Scientist: The target is a four-helix bundle protein: MYQDLKVYQSAMGLCVVVYRITTGFPRIERFGLVSQMRRAAVSVSSNVAEGAERHSLKEQLRFYYIARGSITELKTQLDLSQRLGYICQDSVNVTNETYKLLNGLIRSVNYRIKQQAEPVTSNQ

The starting binder is a nanobody: DVQLVESGGGSVQAGGSLRLSCAASGKTILPVVYGWFRQAPGKEREGVAAGWLGLDNWYYADSVKGRFTVSLDNAENTVYLQMNSLKPEDTALYYCAAKGARFASRSLSPDGYYWGQGTQVTVSS

Where do they meet?

Colleague: Mostly on the target's helices. With each chain numbered sequentially, the binder's CDR1 loop lies against target Arg20, CDR2 covers the hydrophobic Val17 and Val94, and CDR3 reaches Ile21, Cys88, Asp90 and Ser91. The structures and outcomes here are computed predictions, not measurements.

Scientist: What does Pro31→Trp + Leu55→Arg do to the starting binder?

Colleague: Predicted affinity decreases sharply. Originally, the backbone of Pro31 in CDR1 hydrogen-bonds to target Arg20, while Leu55 in CDR2 rests on target Gly13, Val17 and Val94. The variant cannot be placed reliably. A charge on that greasy patch could be costly, but so could the bulky tryptophan.

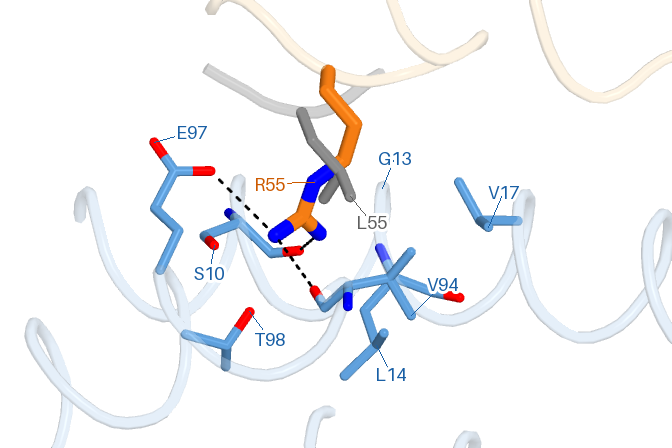
Leu55→Arg is shown with the old side chain gray, the new one orange, and target residues including Gly13, Val17 and Val94 blue. Dashes in these pictures mark polar contacts in a single prediction; the discussion ignores those that don't recur across predictions.

Scientist: And Pro31→Ala + Ser105→Ile?

Colleague: This is a far poorer predicted binder than the start. Ser105 in CDR3 only grazes target Cys88 and Asp90, and the new contacts are uncertain. Losing proline's rigidity or crowding CDR3 might be responsible.

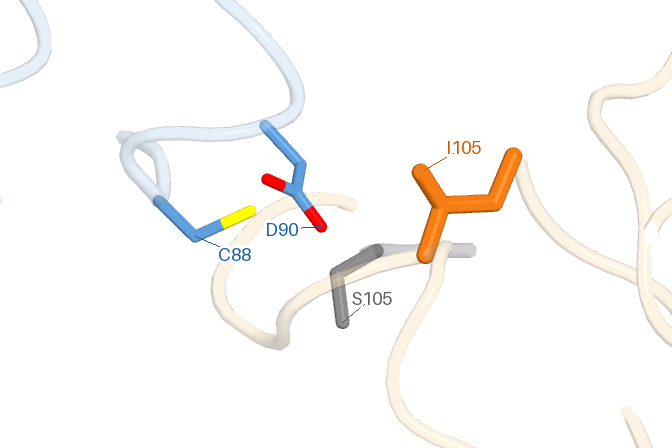
Ser105→Ile is shown near target Cys88 and Asp90.

Scientist: What about Arg106→Leu alone?

Colleague: It is expected to hurt badly. Arg106 in CDR3 lies against target Asp90, forming a salt bridge and a backbone hydrogen bond. Leucine cannot pair with that negative charge, which probably explains why no dependable binding arrangement emerges.

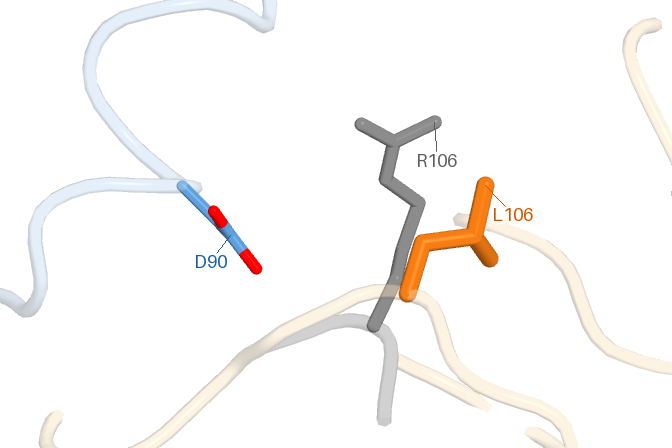
Arg106→Leu is shown beside target Asp90.

Scientist: How does Pro31→Leu + Leu55→His fare?

Colleague: It is much less likely to bind, by the model. Its position on the target is unresolved. Histidine is more polar than leucine and may suit the target's valines poorly, though the substitution at binder position 31 could also be to blame.

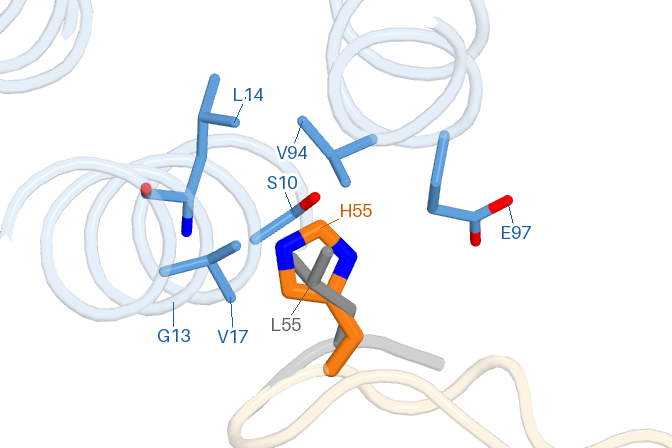
Leu55→His is shown with target Gly13, Val17 and Val94.

Scientist: What happens with Leu30→Gly?

Colleague: The predicted effect is negative. Leu30 in CDR1 leans on target Arg20. Glycine removes that side chain and may loosen the loop, although the modelled complex is too uncertain to confirm this.

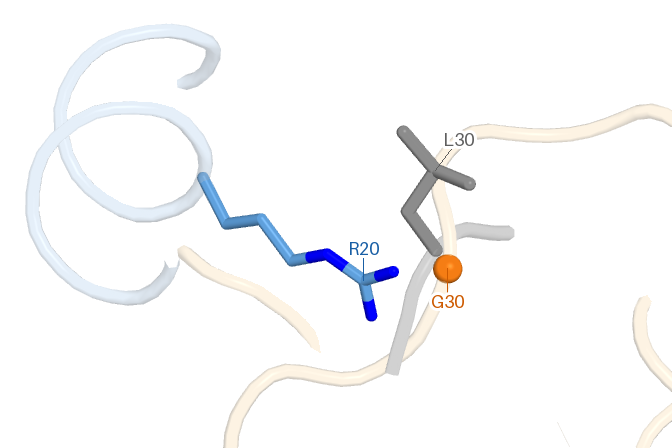
Leu30→Gly is shown next to target Arg20.

Scientist: And Phe103→Met, in CDR3?

Colleague: Predicted affinity is about the same, so the start remains the best design so far. Phenylalanine touches Cys88 in a target loop. Methionine, also hydrophobic but more flexible, reaches Ile87 as well, and binder Leu53 picks up target Val16. The added contacts bring no evident benefit.

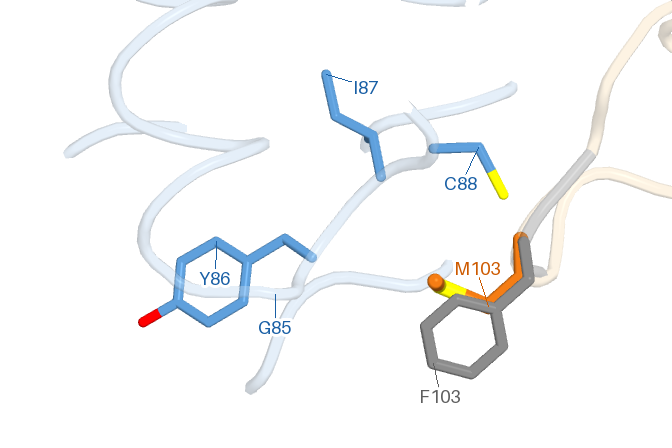
Phe103→Met is shown with target Gly85, Tyr86, Ile87 and Cys88.

Scientist: What does Trp52→Phe + Arg106→Ala give?

Colleague: A poorer predicted binder. Trp52 in CDR2 sits against target Val17, Asp90, Ser91 and Val94, and hydrogen-bonds to Asp90. Phenylalanine's ring cannot make that bond, and alanine cannot keep arginine's salt bridge. Either loss could matter, but there is no trustworthy structure to inspect.

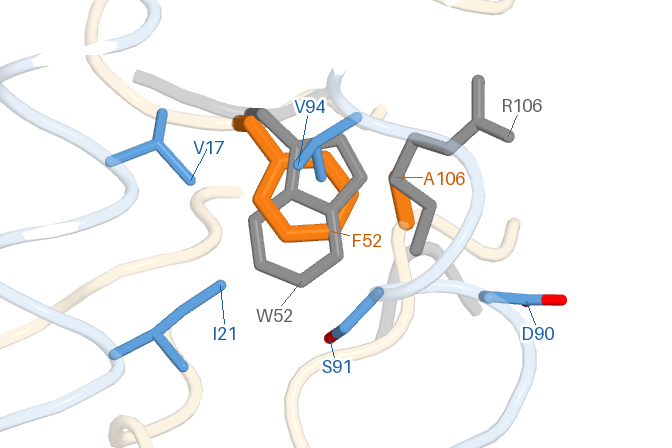
Trp52→Phe + Arg106→Ala is shown with target Val17, Asp90, Ser91 and Val94.

Scientist: How about Leu53→Val, in CDR2?

Colleague: Predicted affinity increases, making this the best design so far. Valine rests on target Arg20 just as leucine does, while binder Asp56 loses its backbone hydrogen bond to target Glu97. A shorter side chain may fit more comfortably, but the contacts don't clearly explain the gain.

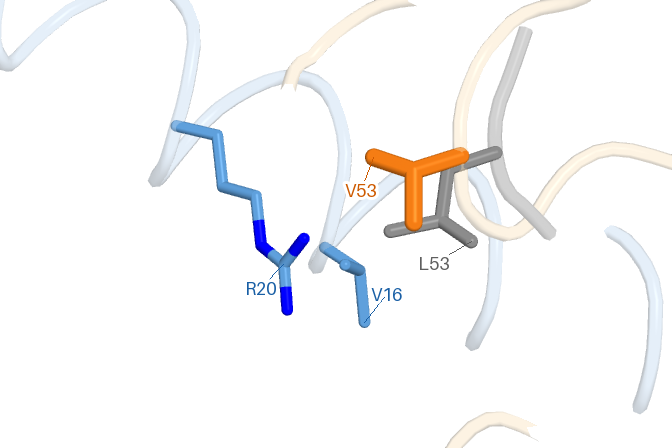
Leu53→Val is shown near target Val16 and Arg20.

Scientist: With Val53 kept, what does Leu30→Asp + Leu55→Tyr do?

Colleague: It is expected to hurt. Asp30 still touches target Arg20, but forms no salt bridge. Tyr55 gives up leucine's packing on target Val17 and Val94, reaching Ser10 and hydrogen-bonding to the Val94 backbone. Although binder Val32 and Val53 gain packing, the hydrogen bonds from binder Trp52 to target Asp90 and binder Ala104 to target Ser91 disappear, suggesting an unfavorable shift.

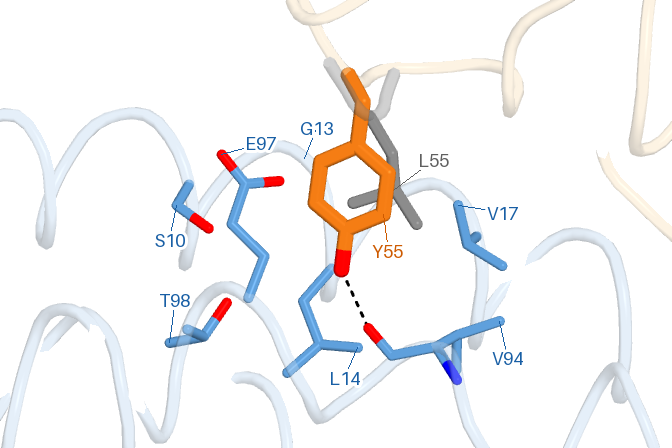
Leu55→Tyr is shown with target Ser10, Gly13, Leu14 and Val94.

Scientist: And Leu55→Tyr + Ala101→Thr?

Colleague: Predicted affinity decreases relative to the Val53 design. Here Tyr55 stays on both target valines and again bonds to the Val94 backbone, while Thr101 in CDR3 touches target Ile21 as alanine does. However, binder Trp52 loses its contact with Ile21 and its hydrogen bond to target Asp90, and binder Arg106 loses its salt bridge. Both Tyr55 variants disturb bonding to Asp90, hinting that the ring is too large, but neither isolates it.

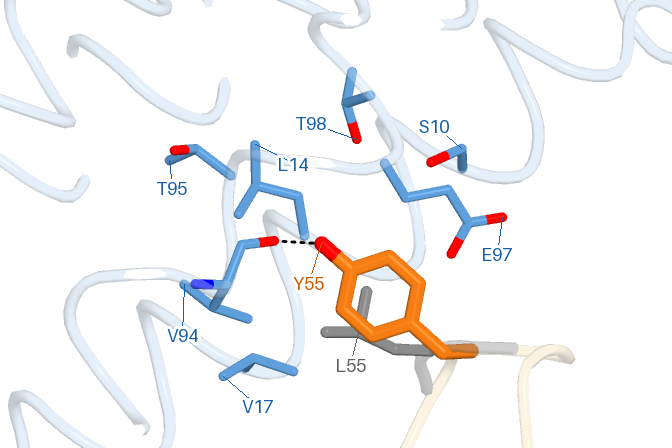
Leu55→Tyr is shown with target Leu14, Val17, Val94 and Glu97.

Scientist: What comes of Trp52→Tyr + Asp56→Asn, both in CDR2?

Colleague: This variant is more likely to bind, by the model, and both substitutions carry forward. Tyr52 keeps tryptophan's packing, except on target Ile21, and hydrogen-bonds to Asp90 and now also to the side chain and backbone of Ser91. Asn56 restores the backbone bond to target Glu97, and binder Val32 gains contact with Ile21. Tyrosine's hydroxyl may help, as may removing a negative charge near Glu97.

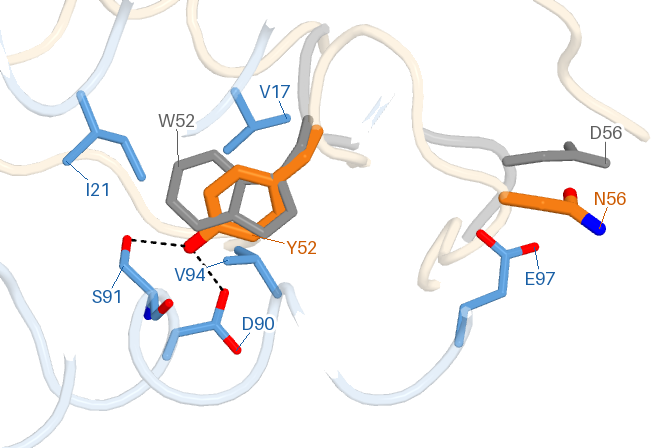
Trp52→Tyr + Asp56→Asn is shown with target Asp90, Ser91, Val94 and Glu97.

Scientist: What about Ile29→Asn + Pro31→Ile, in CDR1?

Colleague: The predicted effect is strongly positive, and this becomes the best design so far. Ile29 has no consistent contact, and Asn29 merely brushes target Arg20 and Thr23. Ile31 keeps proline's backbone bond to Arg20. The larger changes lie elsewhere: the binder's Thr28 backbone and framework Asn74 now hydrogen-bond to Arg20, and its Leu30 moves from Arg20 to Thr23. Binder Asn56 loses its bond to target Glu97. The loop seems to settle better around the arginine, though neither substitution can be credited alone.

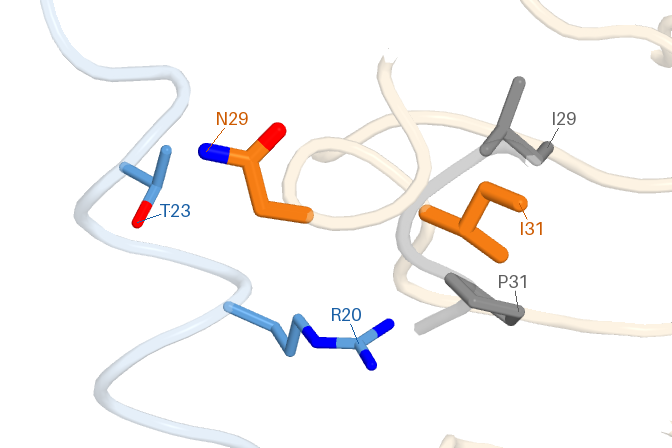
Ile29→Asn + Pro31→Ile is shown near target Arg20 and Thr23.

Scientist: From there, how does Val53→Thr + Asn57→Tyr do?

Colleague: It is a poorer predicted binder. Threonine only skims target Vall6 and Arg20, whereas valine sits against Arg20. Tyr57 in CDR2 makes fuller contact with target Glu97 than asparagine does. Since threonine resembles valine in shape, its polarity may be the problem, but the tyrosine could contribute.

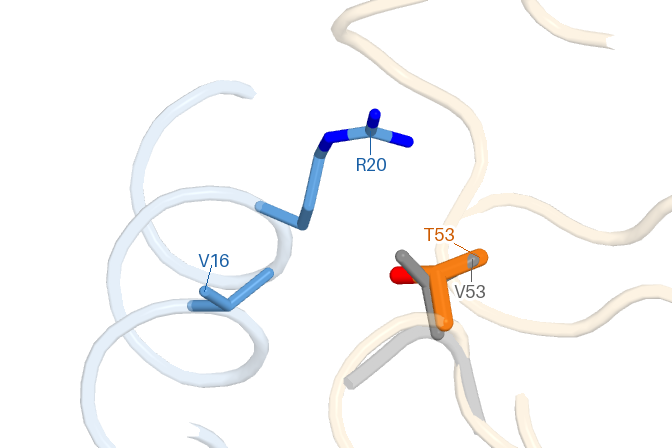
Val53→Thr is shown beside target Val16 and Arg20.

Scientist: And Ile31→Tyr + Val53→Trp?

Colleague: Binding becomes less likely, by the model. Tyr31 keeps the backbone bond to target Arg20, and Trp53 still lies against that residue, but binder Asn74 loses its hydrogen bond to it. One or both rings may crowd the arginine.

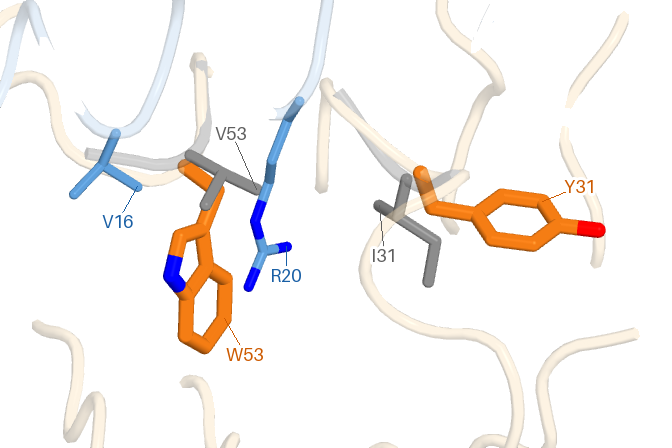
Ile31→Tyr + Val53→Trp is shown with target Val16 and Arg20.

Scientist: What does Asn29→Glu do?

Colleague: The predicted effect is neutral, so Asn29 stays. Like asparagine, glutamate hardly reaches target Arg20 and Thr23. It forms no salt bridge, which may be why the charge adds nothing.

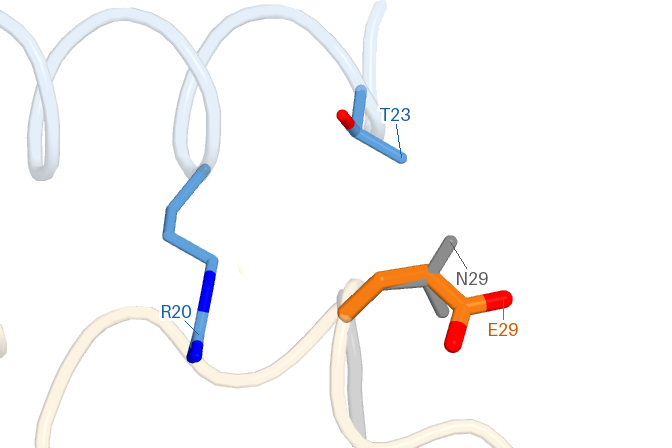
Asn29→Glu is shown near target Arg20 and Thr23.

Scientist: And Asn29→Gln?

Colleague: Predicted affinity is essentially unchanged, and the substitution is not kept. The longer glutamine settles against target Thr23, which asparagine only grazes, but that contact appears to matter little.

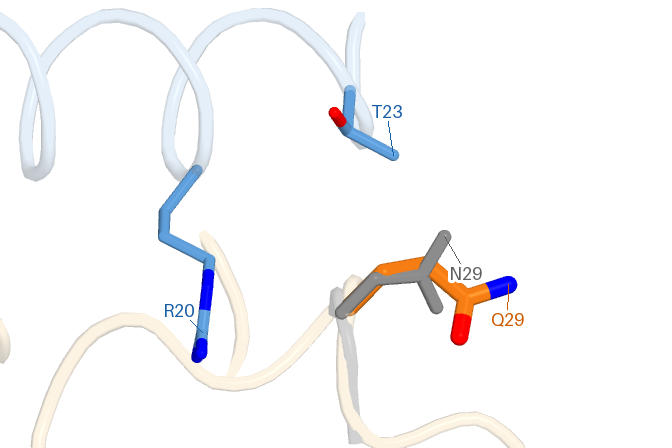
Asn29→Gln is shown beside target Arg20 and Thr23.

Scientist: Which design is best overall?

Colleague: The one carrying Ile29→Asn + Pro31→Ile + Trp52→Tyr + Leu53→Val + Asp56→Asn. It is a far better predicted binder than the start, with a confidently modelled interface.

Its sequence is: DVQLVESGGGSVQAGGSLRLSCAASGKTNLIVVYGWFRQAPGKEREGVAAGYVGLNNWYYADSVKGRFTVSLDNAENTVYLQMNSLKPEDTALYYCAAKGARFASRSLSPDGYYWGQGTQVTVSS

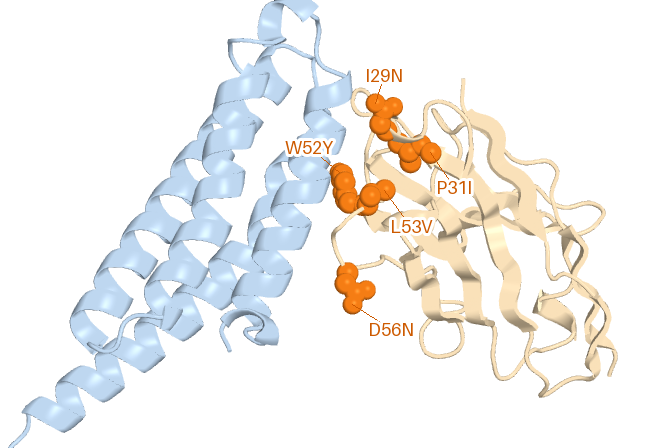
The whole final complex shows the target in pale blue and the binder in pale orange, with side chains that differ from the start as orange spheres.

Scientist: So what does this target want from a binder?

Colleague: The predictions favor surrounding target Arg20 with hydrogen bonds, from binder Asn74 and the Thr28 and Ile31 backbones, and with compact hydrophobic side chains, Val32 and Val53. They favor Ile31 together with a polar residue at binder position 29, where asparagine, glutamate and glutamine do about equally well.

At target Asp90 and Ser91, they favor the binder's positively charged Arg106 and a hydrogen-bonding aromatic at 52, best as Tyr52 accompanied by neutral Asn56. Binder Leu55 suits target Val17 and Val94, and binder Leu30 supplies packing on target Thr23.

The clearest things to avoid in the binder are trading Arg106's charge for a hydrophobic side chain and reducing Leu30 to glycine. Charged or ring-bearing residues at 55, and polar or bulky ones at 53, also look unfavorable, though that evidence comes only from paired substitutions.